User: My target is a TOBE domain-containing protein from Eubacteriales, possibly just one domain of it, and my binder is a nanobody.

Target: MKLSARNKFIGKVTDVTRGAVNGIVKIELSNGQHITSSITLEAIDDLDITVGKEVTAIIKSTSVLIGRGQLTLSARNKLSGTIIDINRGAVNAIVKVELPSNVVISSSITLEAVDELDLTVGTEVTAVVKASEVLIMA

Starting nanobody: QVQLQESGGGLVQPGGSLRLSCAASGSVSSIVNMGWYRQAPGKQRELVAAINSGGSTNYADSVKGRFTISRDNAKNTVYLQMNSLKPEDTAVYYCTALLRGRNFLYWGQGTQVTVSS

Modelled complex:
Amino acid sequence: MKLSARNKFIGKVTDVTRGAVNGIVKIELSNGQHITSSITLEAIDDLDITVGKEVTAIIKSTSVLIGRGQLTLSARNKLSGTIIDINRGAVNAIVKVELPSNVVISSSITLEAVDELDLTVGTEVTAVVKASEVLIMA
Amino acid sequence: QVQLQESGGGLVQPGGSLRLSCAASGSVSSIVNMGWYRQAPGKQRELVAAINSGGSTNYADSVKGRFTISRDNAKNTVYLQMNSLKPEDTAVYYCTALLRGRNFLYWGQGTQVTVSS
Repeated sequence: MKLSARNKFIGKVTDVTRGAVNGIVKIELSNGQHITSSITLEAIDDLDITVGKEVTAIIKSTSVLIGRGQLTLSARNKLSGTIIDINRGAVNAIVKVELPSNVVISSSITLEAVDELDLTVGTEVTAVVKASEVLIMA
Repeated sequence: QVQLQESGGGLVQPGGSLRLSCAASGSVSSIVNMGWYRQAPGKQRELVAAINSGGSTNYADSVKGRFTISRDNAKNTVYLQMNSLKPEDTAVYYCTALLRGRNFLYWGQGTQVTVSS
């Protein structure tokens, strides 16, 4: 692994839908949840991404938003879970969210966001990631 | 990889106390978070308490003031001191660990705690 991303999820490609410029790749994780990635057609071809292939979804912690309560966002990836750790740094906090079946996703958000959303360990939240922020390594 | 072994569960009367232990073995130097979950019959599992590598602790509201999580770094062991136990605390208690660089929790086999007269 050459990438410093905090979130690396092994999964299986379940759908590839090719558009004009980009393709939409759906990946089933070990816990049965799906992550959607939007990458170029060139990347799909270069990585030989096909249904059934095992891939790694890579998500920077800074690309993971944390929402609380009822969310009406159009983002492709909304992953419900429970906060299990909040580690406050100088500028940001690292928030770890346990998703169903023991998968953990990390988010780096501002200290202000932690306070404004009243986030504590045990809070039920939604981790939100745009499909364009999901990289695929094959 | 880590292996987690819980101990200390049992039958106790309301108002009583128990101390759960969880010994970690294997890649213990990589542990960044340890915690306790519980699951009562017919209910979803819930986080009870957690402690990170820096010693910061967090508790579910239902157990605050009654339960205390602590760790002994020399023994790679985490403890849950459970005081003023109530019938509602009856559950299987699971120890968990999160390792650096991993995106999933490791779980112990669980230990039964039963609070009943």

Where is the site?

Reply: It lies mostly on β-strands, covering target residues 6–9, 84–87 and much of 96–106, along with the loop residue V121. Nanobody numbering is sequential, without an antibody scheme. All structures and outcomes here are model predictions, so experiments could tell a different story. The starting nanobody, which has no reliable docked position, is the reference until a candidate beats it.

User: Hypothetically, would L98V/N103D/L105M make the nanobody worse at binding or better?

Reply: Worse, by prediction. Neither this CDR3 candidate nor the reference docks convincingly, so contacts cannot explain the difference.

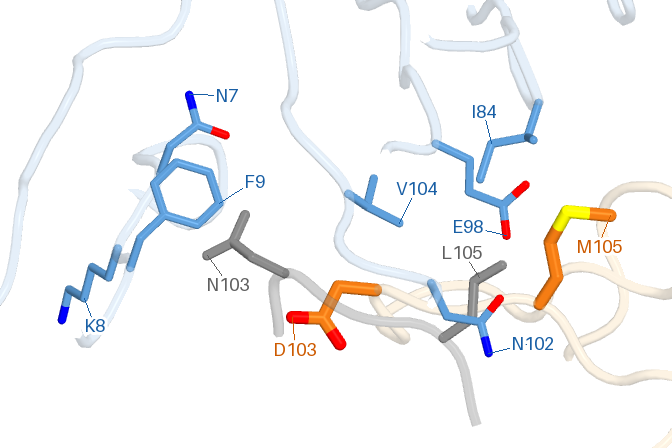
N103D/L105M near target N7, F9, E98 and N102, with old side chains gray, new ones orange and target residues blue. Dashes in these pictures mark polar contacts in a single prediction; the discussion ignores those that don't recur across predictions.

User: Would you expect N52A/N103Y/F104Y to loosen its hold?

Reply: Yes, the predicted hold loosens. These CDR2 and CDR3 substitutions also leave the placement uncertain, with no contacts to interpret.

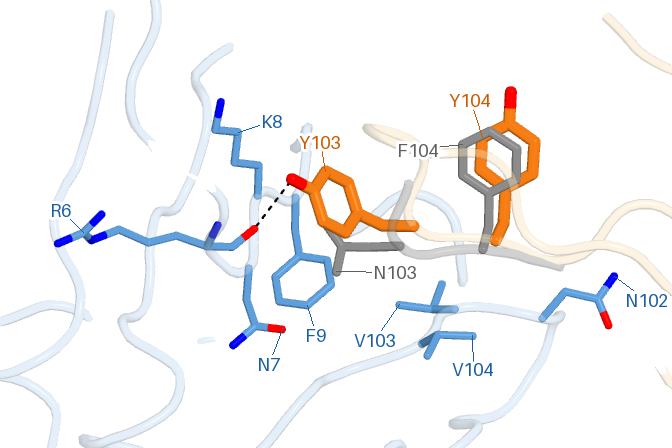
N103Y/F104Y near target R6, N7, F9 and N102.

User: Tell me whether N33L/N58W/L98V affects binding.

Reply: It seems to: predicted binding improves greatly, and a defined pose appears. In CDR1, L33 rests against target I84 and D85. In CDR2, W58 lies against target V121 and hydrogen-bonds to its backbone, while V98 in CDR3 meets target K96. The added nonpolar surface plausibly suits the isoleucine and valine, but the credit belongs to the set. This candidate becomes the reference.

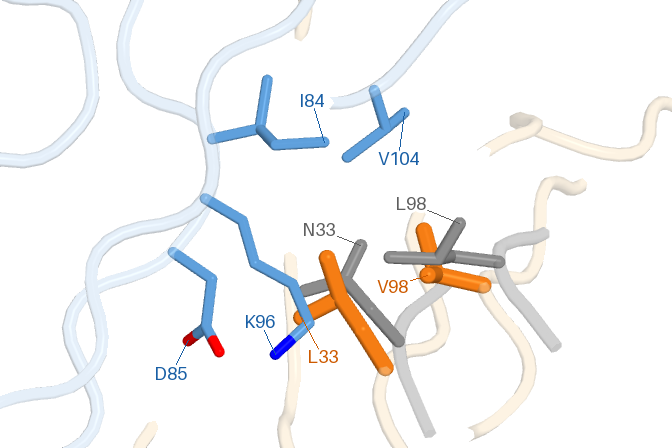
L98V and N33L with target I84, D85, K96 and V104.

User: Would W58D make binding worse or better?

Reply: Much worse, the prediction says. The tryptophan covers target V121 and bonds to its backbone, whereas with aspartate the whole pose becomes uncertain. A small, charged side chain is probably a poor replacement for a broad ring against valine.

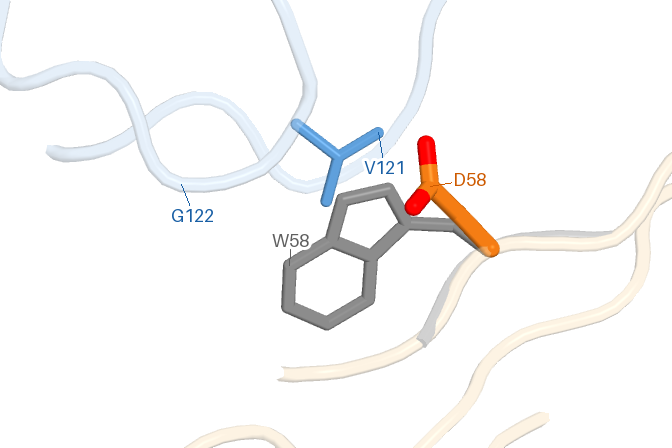
W58D overlaid on the earlier design's pose, beside target V121 and G122.

User: Would you expect N103G to loosen the hold?

Reply: Yes, the modelled hold loosens sharply, and no dependable pose remains. In the reference, CDR3's N103 touches target N7 and F9, hydrogen-bonds to N7 and to the backbone of K8 and V104, and pairs its own backbone with V104. Glycine removes the side chain and adds flexibility, which probably unravels this network.

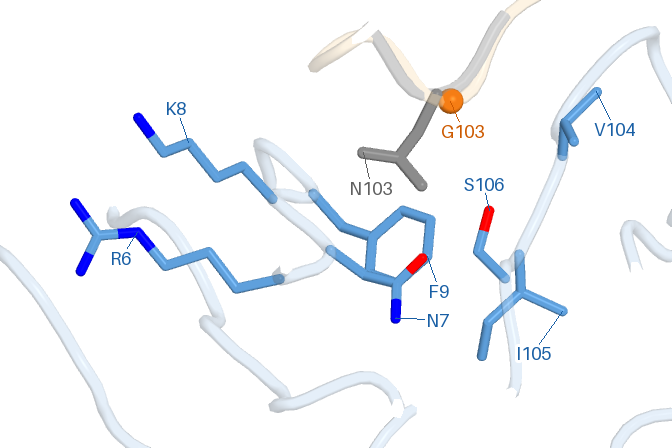
N103G overlaid on the earlier design's pose, among target N7, K8, F9 and V104.

User: Does G54S affect binding?

Reply: It seems to: predicted binding improves. The CDR2 glycine has no lasting target contact, while serine hydrogen-bonds to target N87. Meanwhile, the nanobody's Y37 loses its contact with target E98, and its R45 loses a salt bridge to E98 and a hydrogen bond to N102. The new bond may outweigh these losses. G54S joins the reference.

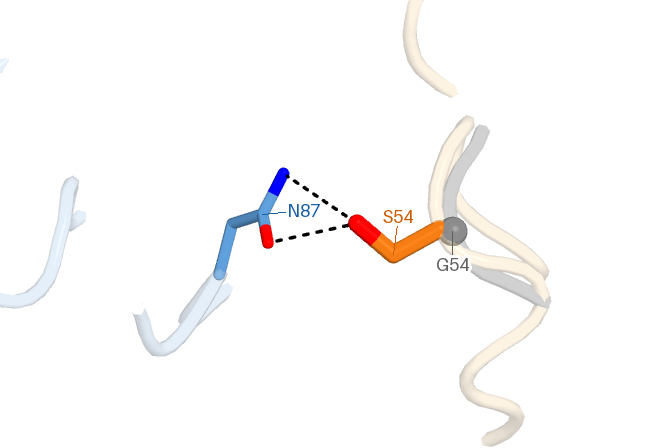
G54S beside target N87.

User: Hypothetically, is the nanobody worse or better with L105R?

Reply: Far worse, as computed. L105 in CDR3 nestles against target E98 and N102 and pairs backbones with N102. Arginine might look like a partner for the glutamate, yet the candidate has no trustworthy pose. Fit may matter more than charge here.

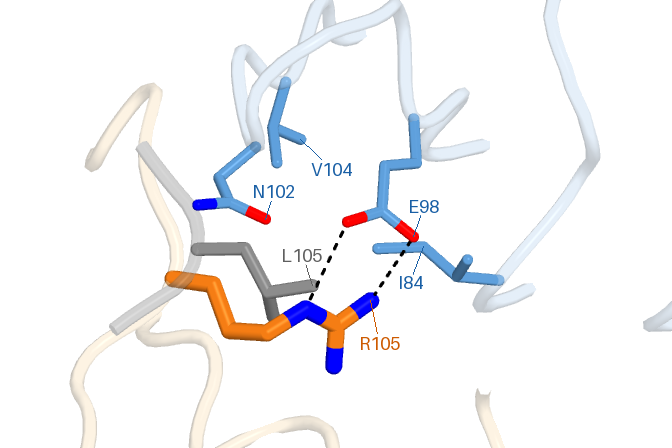
L105R with target I84, E98, N102 and V104.

User: Should I expect L33E to loosen the hold?

Reply: Yes, a large loosening is predicted. The leucine's contacts with target I84 and D85 give way to an uncertain placement. Glutamate would put negative charge beside both a nonpolar residue and another acid, a likely double mismatch.

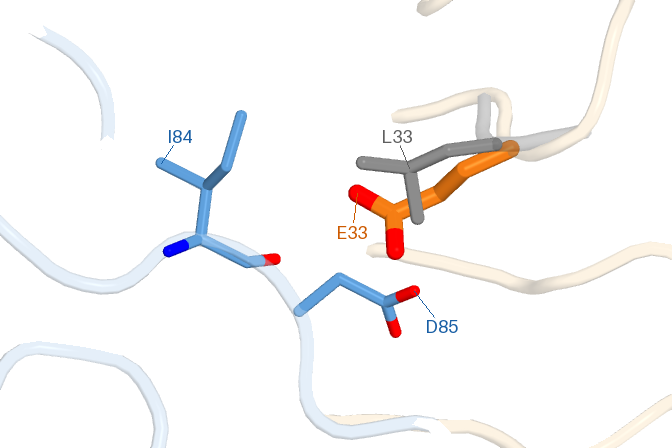
L33E overlaid on the earlier design's pose, next to target I84 and D85.

User: Tell me whether L33H/F104L/L105R changes binding.

Reply: It appears to: predicted binding weakens greatly, and the pose is no longer reliable. The candidate replaces L33 at target I84 and D85, F104 at target N102, and L105 at target E98 and N102. L105R is very damaging alone, so this says little about the other substitutions.

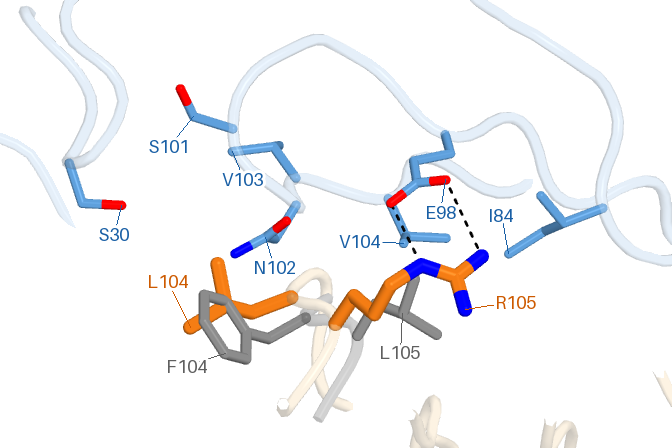
L105R and F104L near target E98, S101, N102 and V104.

User: Would L105F make it a worse binder or a better one?

Reply: Much worse, in the model. Phenylalanine keeps the position nonpolar, yet the leucine's fit against target E98 and N102 gives way to no clear docking. Together with arginine, this suggests limited room for larger side chains.

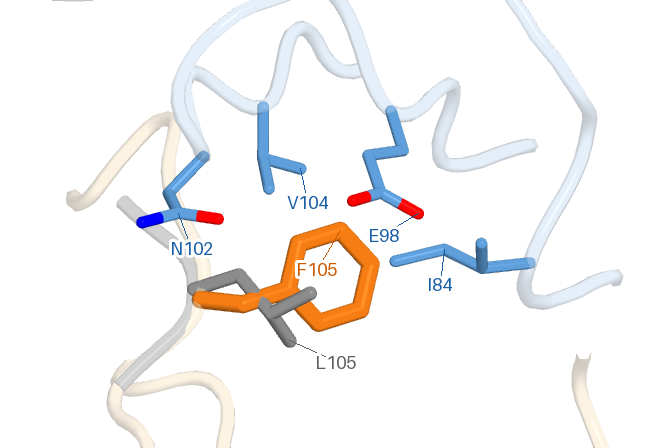
L105F overlaid on the earlier design's pose, with target I84, E98, N102 and V104.

User: Would you expect N52S to loosen the hold?

Reply: Yes, it is expected to loosen considerably. N52 in CDR2 sits against target D85 and hydrogen-bonds to it, while the serine candidate finds no settled position. Serine is polar too, but may be too short to take over the amide's role.

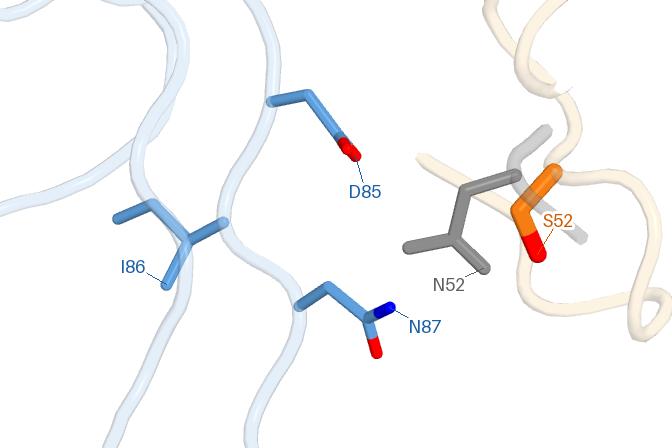
N52S beside target D85, I86 and N87.

User: Does L33F/S53I/L105Y affect binding?

Reply: It seems to: computed binding falls steeply, with no credible pose. Rings replace the leucines at target I84/D85 and E98/N102, and isoleucine replaces a CDR2 serine that only grazes target N87. Crowding at 105 would fit the earlier results, but the effects cannot be separated.

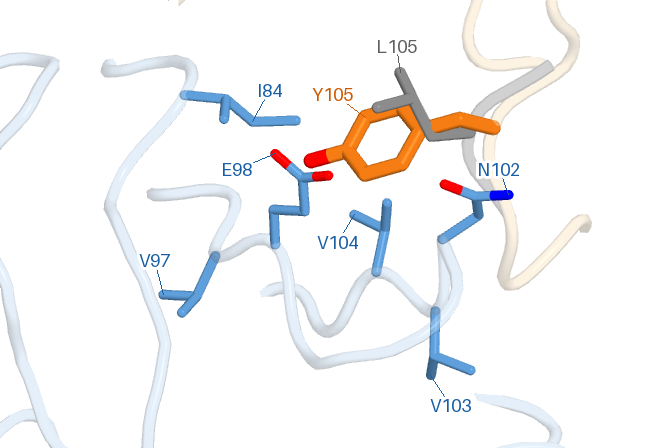
L105Y overlaid on the earlier design's pose, near target E98, N102 and V104.

User: Hypothetically, would L33V/W58D/R100I make binding worse or better?

Reply: Far worse, by prediction, and the docking becomes uncertain. The candidate shortens L33 at target I84 and D85, removes the W58 ring from target V121, and replaces CDR3's R100, which has no persistent contact. W58D is harmful alone and could account for the whole drop.

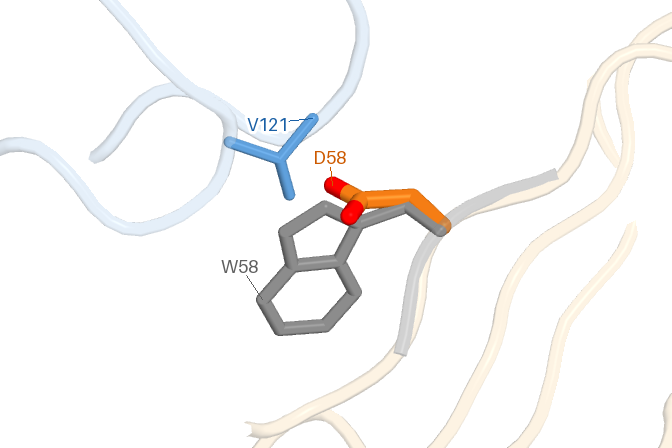
W58D overlaid on the earlier design's pose, beside target V121.

User: Would you expect V32D to loosen the hold?

Reply: No, the predicted hold tightens greatly. The CDR1 valine only brushes target K96, whereas aspartate settles against it and forms a salt bridge. In CDR2, N52 gains contact with target N87, and S53 gains a hydrogen bond to it. The nanobody's Y37 loses a hydrogen bond to target E98, and its L47 leaves I84. Pairing the lysine with an opposite charge probably drives the gain. This is the new reference.

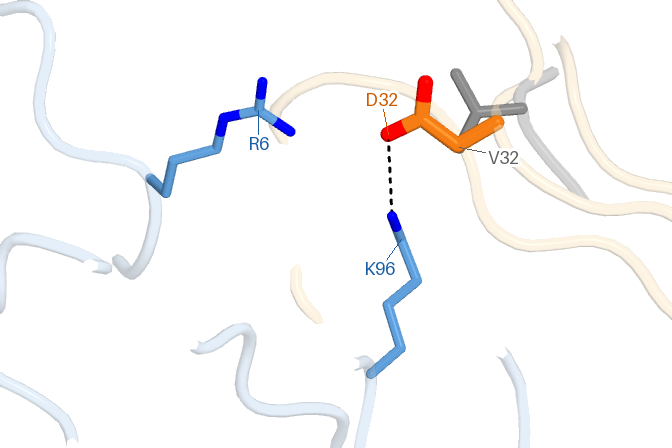
V32D with target R6 and K96.

User: Tell me whether N52D affects binding.

Reply: It seems to: modelled binding weakens drastically, leaving no reliable pose. N52 touches target D85 and N87 and hydrogen-bonds to D85. Aspartate has nearly the same shape, but its side chain cannot donate that bond and would probably repel D85.

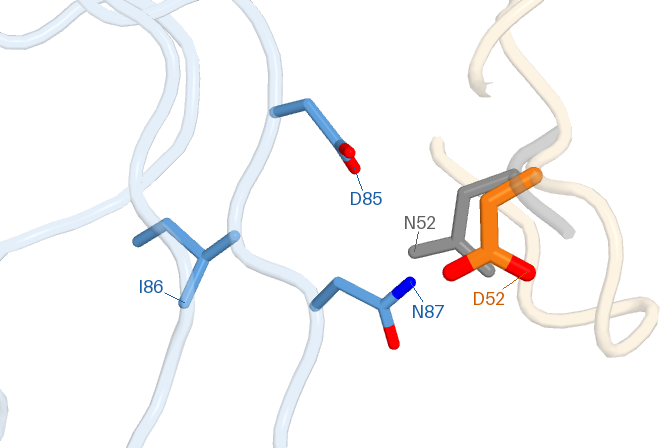
N52D overlaid on the earlier design's pose, beside target D85, I86 and N87.

User: Would N52L make binding worse or better?

Reply: Much worse, as predicted, although this candidate still docks. Leucine touches target V121 instead of D85 and N87. The nanobody's S53 gains hydrogen bonds to target D85, and its Y37 bonds to target E98, but S54 loses its bond to N87. Taken with serine and aspartate, this suggests that position 52 needs a neutral hydrogen-bond donor of asparagine's reach.

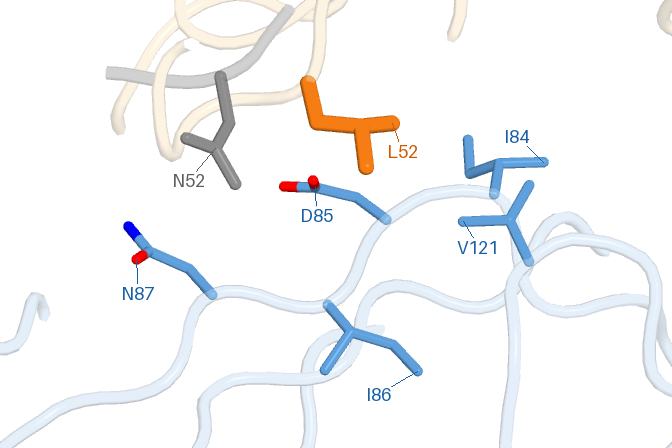
N52L among target I84, D85, N87 and V121.

User: Which design comes out best?

Reply: The one carrying V32D/N33L/G54S/N58W/L98V. It is predicted to bind far better than the start, with a confidently modelled interface.

Its sequence: QVQLQESGGGLVQPGGSLRLSCAASGSVSSIDLMGWYRQAPGKQRELVAAINSSGSTWYADSVKGRFTISRDNAKNTVYLQMNSLKPEDTAVYYCTAVLRGRNFLYWGQGTQVTVSS

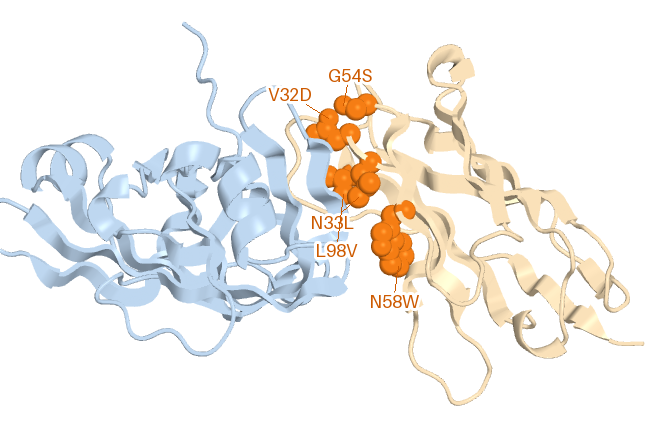
The final complex, with the target pale blue, the nanobody pale orange and side chains that differ from the start as orange spheres.

User: What does this target want from a binder?

Reply: In CDR1, the predictions favor an acid at 32 to pair with target K96, and leucine at 33 against target I84 and D85. In CDR2, they favor asparagine at 52 for target D85, small hydrogen-bonding serines at 53 and 54 for target N87, and a broad tryptophan ring at 58 over target V121.

In CDR3, they favor asparagine at 103, bonded to target N7, K8 and V104, and leucine at 105 against target E98 and N102. The nanobody's V98 also touches target K96, and its F104 and framework W107 meet target N102, though their separate contributions are unknown. Its R100 sits near the like-charged target R6, a possible liability that no candidate tests alone.

The predictions argue against acids at 33, 52 or 58, serine or leucine at 52, glycine at 103, and larger side chains such as arginine or phenylalanine at 105.